Student: The target is an NADH dehydrogenase from Eubacteriales, possibly just one domain: MVVKVCVGSACYVKGSHKVINRIKELIELNNLKDKVELKAAFCLGHCTNAVSVEIDETDIFGVDFNNVDEFFNTYIKKKVE

The starting design is a 72-residue minibinder: GPDEEEKALLKRVIDQIEAIVKEKKAEAKSDDDKDKAIKEIIKVAEKIAKKEGASDKVLEKTKNWIRLTFSL

The two are predicted to dock like this:
């Protein structure tokens, strides 16, 4: 599974570093380093009040520090376990 | 407020270096290439931050962004 997180300037000021760091932490806590690859993207084409995250070049989600755990469990962990 | 002004400055600084970060990230073949690119881009970011009147906090967040982007 490839998870791309937007690191463009607009997303970074919205907190993409917090989203990335929490996703990295959750990958580690769930022993998913060999199943999930986290990558940077500079433009995902979706302007929201949250950080844009793309899964496997298909779906784009708005993720922030408040919903990142639910997002991870639903769309990353459940799909690779 | 002050938080929104800081975010605007951070965005302006990153906007000016985003293209070179993308280019150097794509060109880097080794960890040594990445380290050299990070150091060079940080020097550019320091000059831009001074020009924009950005705080030390904005500059540190910019440096963290450079390092984060190369780590992915």
């Amino acid at each position: 599974m490839v998870v791309k997180v937007c690191v463009g300037s607009a997303c970074y000021v919205k907190g993409s570093h917090k989203v990335i760091n929490r996703i990295k932490e959750l990958i580690e806590l769930n022993n998913l380093k060999d199943k999930v690859e986290l990558k940077a993207a500079f433009c995902l084409g979706h302007c929201t009040n949250a950080v844009s995250v793309e899964i496997d070049e298909t779906d784009i989600f708005g993720v922030d520090f408040n919903n990142v755990d639910e997002f991870f469990n639903t769309y990353i962990k459940k799909k690779v376990e | 407020g002050p938080d929104e002004e800081e975010k605007a400055l951070l965005k302006r600084v990153i906007d000016q270096i985003e293209a070179i970060v993308k280019e150097k990230k794509a060109e880097a073949k080794s960890d040594d290439d990445k380290d050299k690119a990070i150091k060079e881009i940080i020097k550019v970011a320091e000059k831009i931050a001074k020009k924009e009147g950005a705080s030390d906090k904005v500059l540190e967040k910019t440096k963290n962004w450079i390092r984060l982007t190369f780590s992915l």

Where do they meet?

Tutor: Binder helix 1 lies against target Ser9, Ala10, Tyr12, Val13 and Phe42. Helix 3 and the tail share Tyr12 and Phe42 and also reach target Val7, His17, Ile20 and the Leu38 to Ala40 strand. All structures and binding effects here come from computation, not experiment.

Student: What does Glu18Arg + Ser71Gln do to the binder?

Tutor: Predicted affinity decreases sharply. Arg18 still rests on target Phe42, and Gln71 gains a hydrogen bond to target Lys24, so the contacts don't explain the loss.

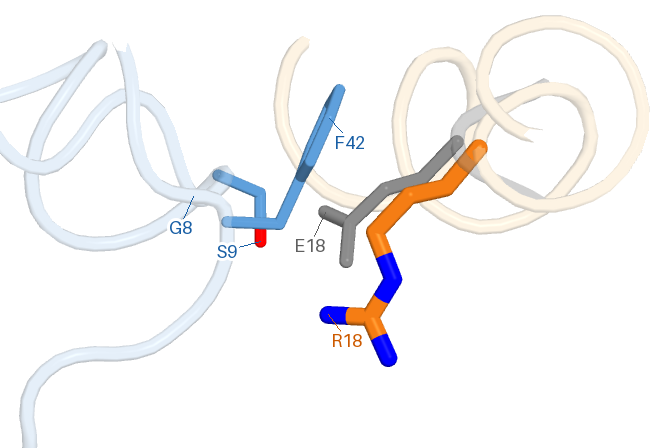
Glu18Arg near target Ser9 and Phe42, with the old side chain gray, the new one orange and target residues blue. In every panel, a dashed line is a polar contact in that particular model; only those that persist from model to model count as bonds in the text.

Student: And Ile14Leu + Asp15Ala, in helix 1?

Tutor: The modelled interaction gets weaker. Leu14 keeps the packing against target Ser9 and Tyr12, but alanine cannot reproduce Asp15's hydrogen bond to Ser9. Binder Glu18 gains a bond to Ser9, while Lys61 and Trp65 lose their backbone bonds to Tyr12.

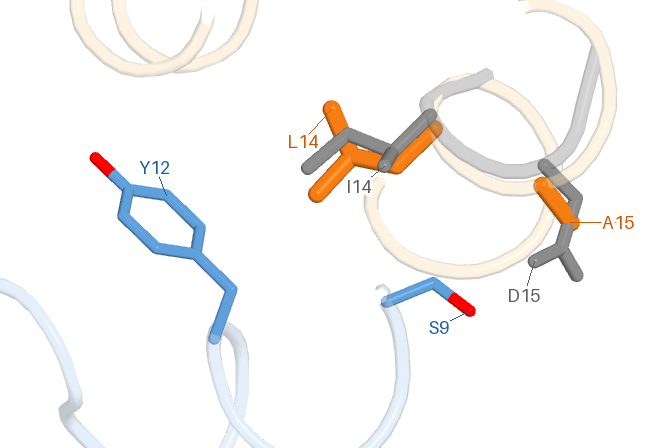
Ile14Leu + Asp15Ala beside target Ser9 and Tyr12.

Student: What about Leu10Trp + Lys61Trp + Trp65Phe + Thr69Phe?

Tutor: The calculation strongly disfavors it and finds no reliable binding arrangement. Three larger rings may crowd target Tyr12 and Phe42, and phenylalanine lacks the ring NH that lets Trp65 bond to the target's Val7 backbone.

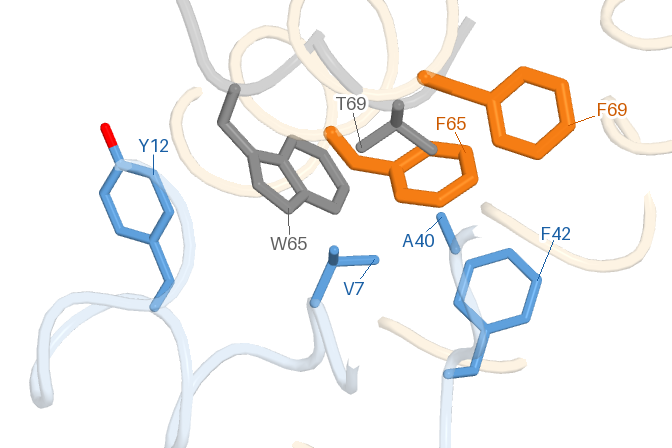
Trp65Phe + Thr69Phe with target Val7, Tyr12 and Phe42.

Student: How does Lys11Ser + Asp15Thr + Trp65Leu + Leu72Met fare?

Tutor: The predicted effect is strongly negative, and the binder's placement is uncertain. Removing Trp65's ring from target Tyr12 could be costly, but these substitutions can't be judged separately.

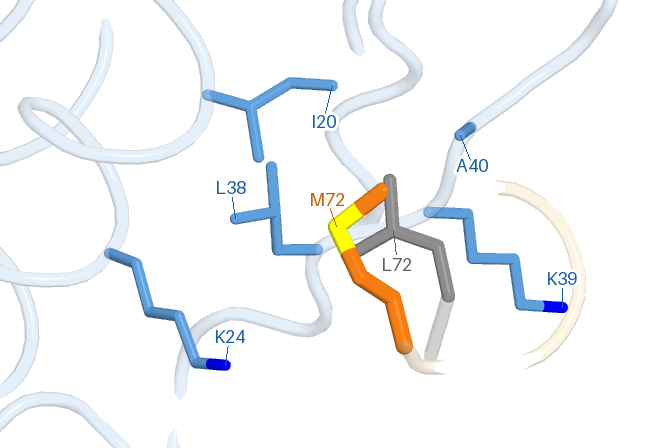
Leu72Met near target Ile20, Leu38 and Ala40.

Student: And Asp15Asn + Leu68Gly?

Tutor: Predicted affinity falls steeply, with no dependable model of the complex. Leu68 originally covers target His17 and Ile20. Glycine has no side chain to do that and may also loosen helix 3.

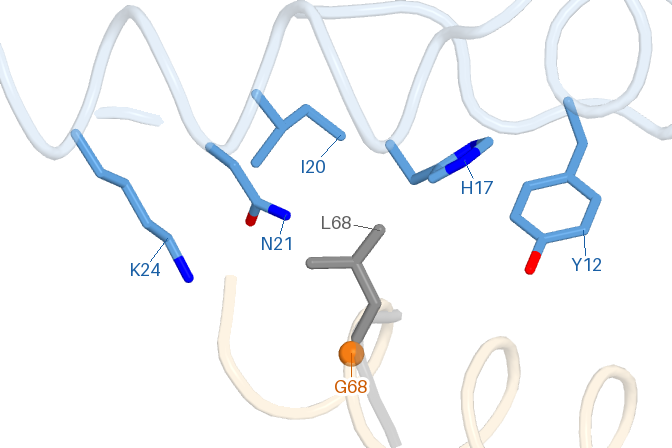
Leu68Gly opposite target His17 and Ile20.

Student: What happens with Glu18Asp + Lys22Ser + Leu68Val + Leu72Val?

Tutor: The modelled interaction gets much weaker, and the docking is unresolved. Every side chain shortens, so the first two may fall short of target Phe42, and the valines of target Ile20.

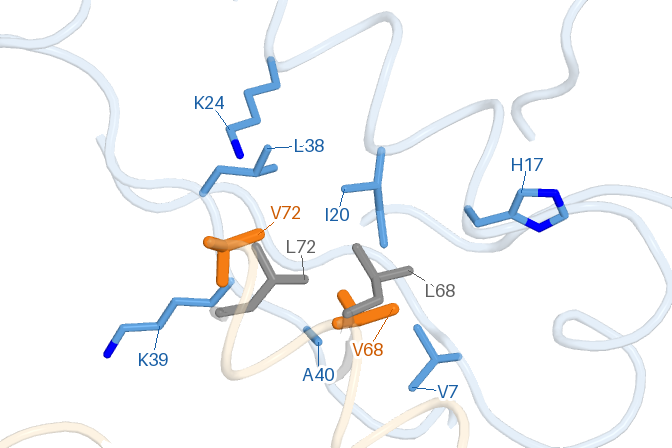
Leu68Val + Leu72Val with target His17, Ile20 and Leu38.

Student: And Asp15Gln + Leu72Phe?

Tutor: The predicted effect is negative. Like leucine, Phe72 sits against target Ile20 and the strand, but Gln15 only grazes target Ser9. The missing hydrogen bond there is a plausible cause.

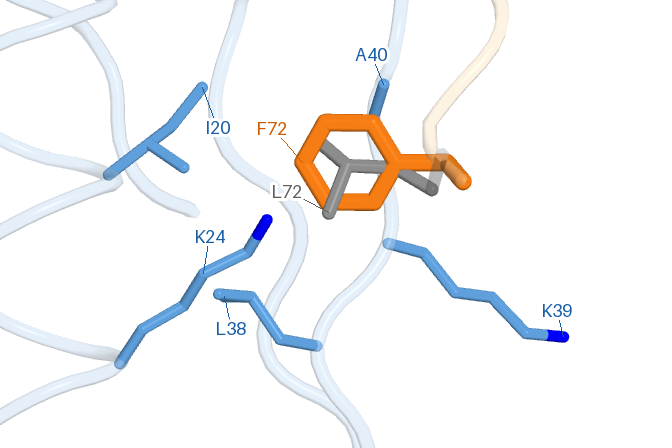
Leu72Phe beside target Ile20, Leu38, Lys39 and Ala40.

Student: What about Lys22Leu + Leu72Trp?

Tutor: This variant is heavily disfavored by the calculation, leaving no trustworthy contacts to inspect. Tryptophan may be too bulky beside the target strand, though replacing Lys22 at target Phe42 could also matter.

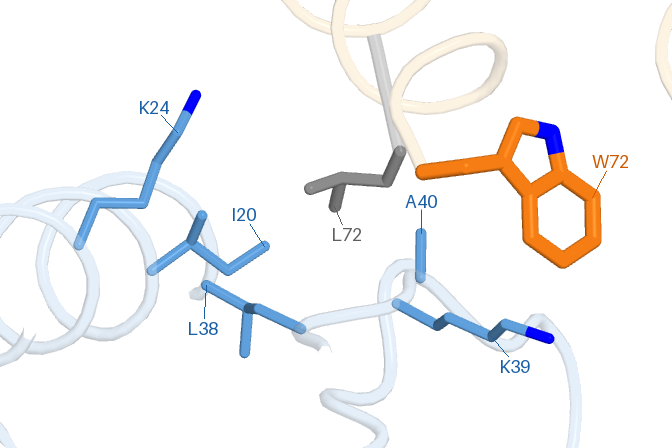
Leu72Trp near target Ile20, Lys24 and Leu38.

Student: And Asp15Pro + Leu68Ile?

Tutor: There is a large decrease in predicted affinity, with no clear binding mode. Proline cannot make Asp15's bond to target Ser9 and may distort helix 1. Isoleucine branches nearer the backbone than leucine and may fit target Ile20 less well.

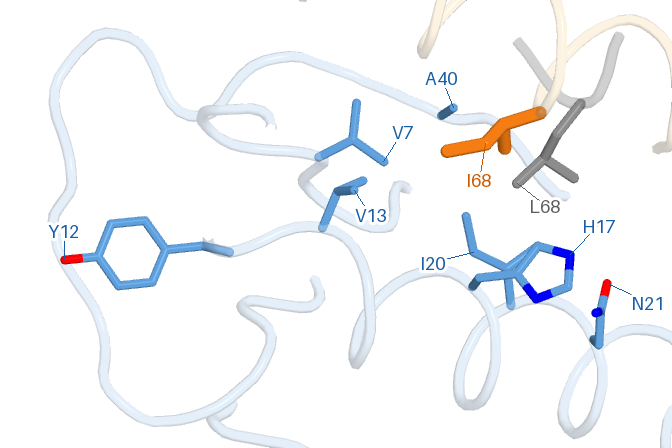
Leu68Ile among target Tyr12, His17 and Ile20.

Student: How about Lys7Ser + Leu10Phe + Lys11Glu + Leu72Phe?

Tutor: The predicted effect is strongly negative. The three original helix 1 residues together cover target Ser9, Ala10, Tyr12 and Val13. That packing may be disturbed, but the new complex is too uncertain to tell.

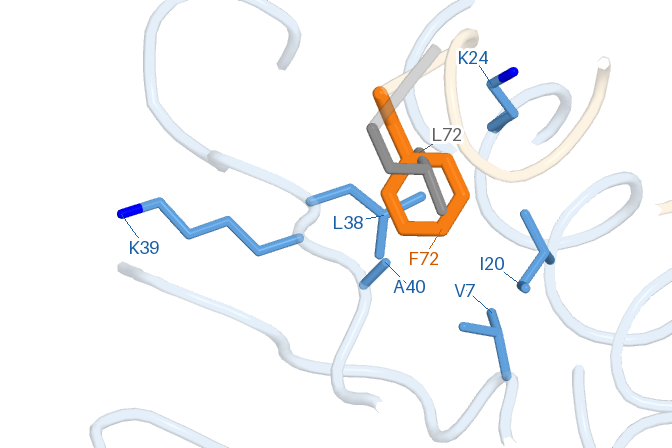
Leu72Phe with target Val7, Ile20 and Ala40.

Student: What does Lys11Met + Glu18Met do?

Tutor: Predicted affinity increases. Met11 retains target Ser9 and Ala10 and adds Val13. Met18 stays on target Phe42, which binder Trp65 now touches too. Flexible, uncharged side chains plausibly suit these largely nonpolar surfaces. This replaces the starting sequence as the best design so far, and both substitutions carry forward.

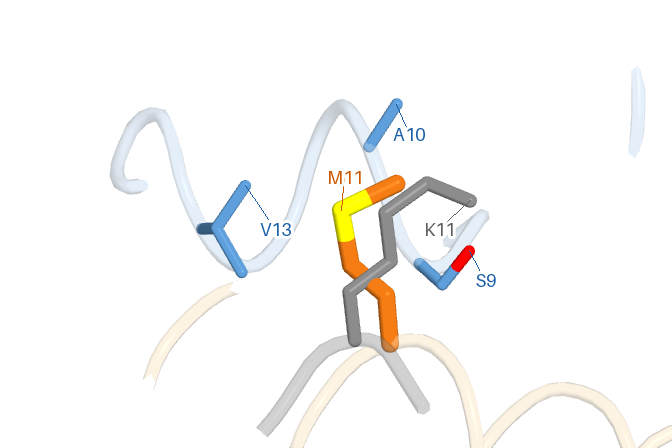
Lys11Met beside target Ser9, Ala10 and Val13.

Student: On that background, what about Ile14Leu + Trp65Phe?

Tutor: The modelled interaction weakens. Leu14 keeps its partners, and Phe65 lies against target Val7 and Tyr12, but the bond to Val7's backbone and the contact with target Phe42 disappear. That suggests tryptophan matters, although Ile14Leu also appears in an earlier disfavored variant.

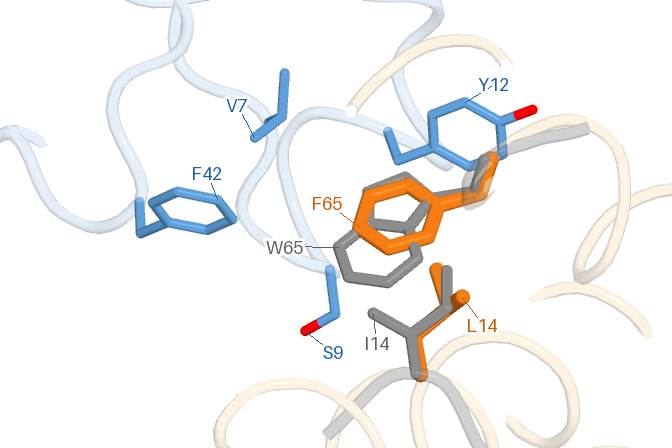
Ile14Leu + Trp65Phe with target Val7, Ser9, Tyr12 and Phe42.

Student: And Lys7Ala + Val44Ile?

Tutor: Predicted affinity is essentially unchanged, so neither is kept. Ala7 still reaches target Val13, though binder Leu10 no longer does. Position 44, in helix 2, makes no consistent target contact.

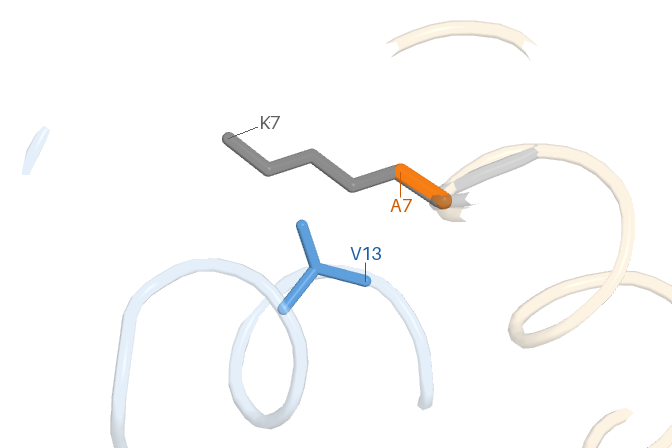
Lys7Ala next to target Val13.

Student: What about Met11Gln + Leu68Lys?

Tutor: The calculation strongly disfavors it. Gln11 loses target Ala10, and Lys68 loses target Tyr12 and His17. Lys68 gains a hydrogen bond to target Asn21 but brings its positive charge near target Lys24, which probably repels it. Binder Trp65 also loses its backbone bond to Tyr12.

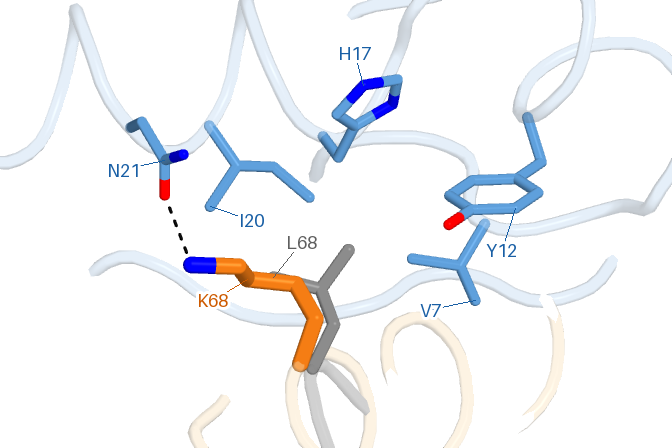
Leu68Lys near target Tyr12, His17, Ile20 and Asn21.

Student: And Glu5Arg + Met18Glu?

Tutor: The predicted effect is about neutral, and the best design so far stands. Position 5 has no lasting target contact, and glutamate lies on target Phe42 as methionine does. This suggests Met11 supplies most of the earlier gain, provided Arg5 isn't masking a loss.

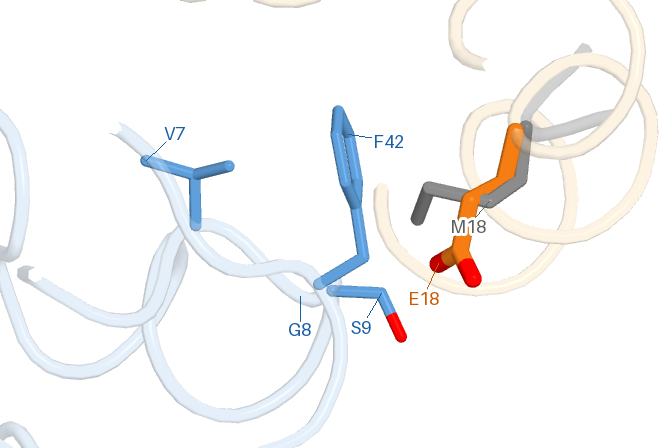
Met18Glu beside target Gly8, Ser9 and Phe42.

Student: How does Asp3Ser + Val21Thr + Lys61Leu + Thr69Val fare?

Tutor: The modelled interaction gets stronger, and all four carry forward. Val69 meets target Val7 and Phe42 as threonine does, but a methyl in place of a hydroxyl may suit them better. Leu61 preserves the backbone bond to target Tyr12, Thr21 lets go of Phe42, and Ser3 stays off the interface. No single substitution can take the credit.

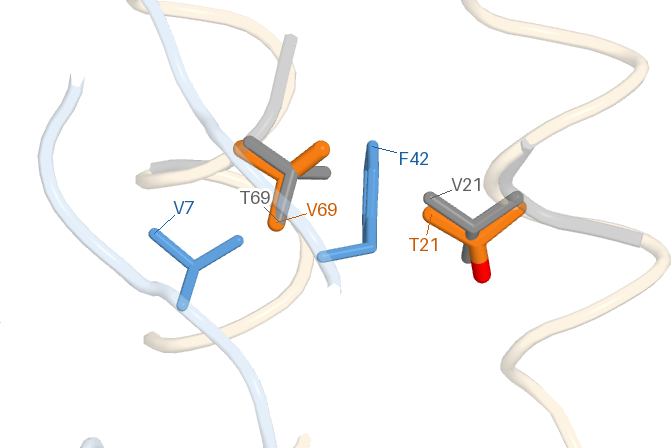
Val21Thr + Thr69Val with target Val7 and Phe42.

Student: What about Lys22Trp + Leu68Gln?

Tutor: Predicted affinity drops sharply. Trp22 extends from target Phe42 onto Ala40 and Ala41, but binder Val69 loses Phe42, and Gln68 loses target Tyr12. A polar amide may be a poor partner for target Ile20, and the large ring may compete with Val69.

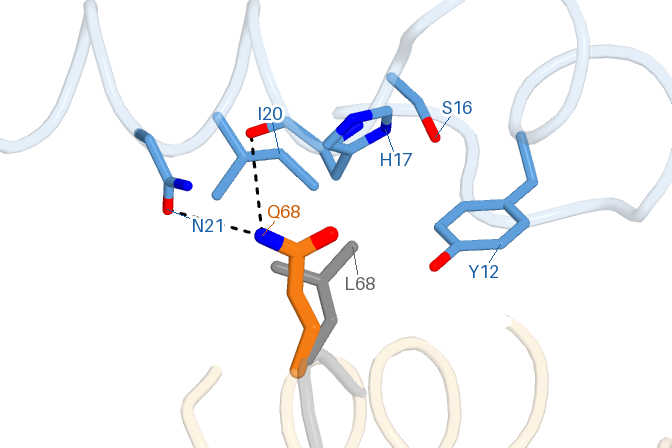
Leu68Gln opposite target Tyr12, His17 and Ile20.

Student: And Glu23Arg + Lys47Arg?

Tutor: The calculation shows little difference, so neither is retained. These positions, in helices 1 and 2, make no persistent target contact before or after.

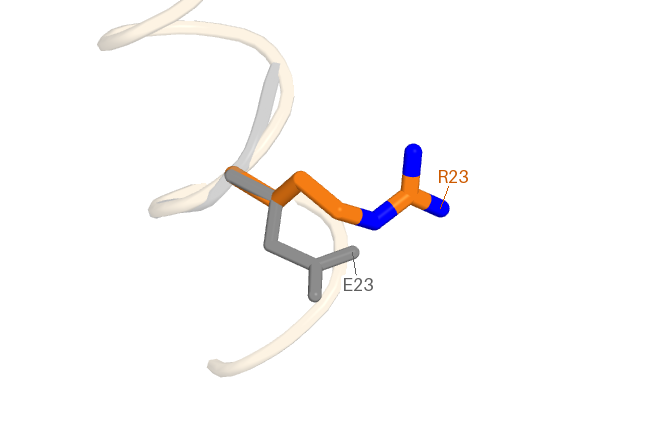
Glu23Arg, with no target residue near enough to draw.

Student: Which design is best overall?

Tutor: The one carrying Asp3Ser + Lys11Met + Glu18Met + Val21Thr + Lys61Leu + Thr69Val. Its interface is confidently modelled, and its predicted binding is far better than the starting design's: GPSEEEKALLMRVIDQIMAITKEKKAEAKSDDDKDKAIKEIIKVAEKIAKKEGASDKVLELTKNWIRLVFSL

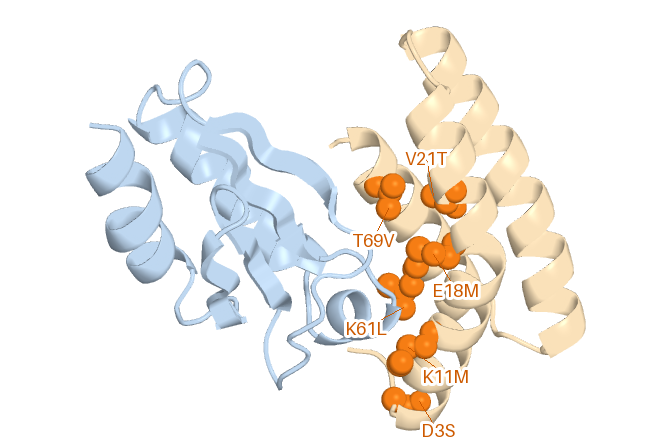
The final complex, with the target pale blue, the binder pale orange and side chains that differ from the start as orange spheres.

Student: So what does this target want from a binder?

Tutor: The predictions favor nonpolar packing supported by a few hydrogen bonds. On helix 1, Leu10, Met11 and Ile14 cover the target stretch from Ser9 to Val13, while Asp15 bonds to Ser9. Position 18 appears to accept methionine or glutamate against target Phe42.

On helix 3, they favor Trp65, whose ring covers target Tyr12 and bonds to the Val7 backbone, and a compact nonpolar Val69 against target Val7 and Phe42. Leu68 and the tail's Leu72 both meet target Ile20, with Leu72 continuing onto the strand.

Every variant replacing Asp15, Trp65, Leu68 or Leu72 is disfavored, though always alongside other substitutions. With that caveat, the predictions argue against shortening those leucines, putting polar or positive groups at position 68, introducing proline into helix 1, or crowding the interface with extra aromatic rings.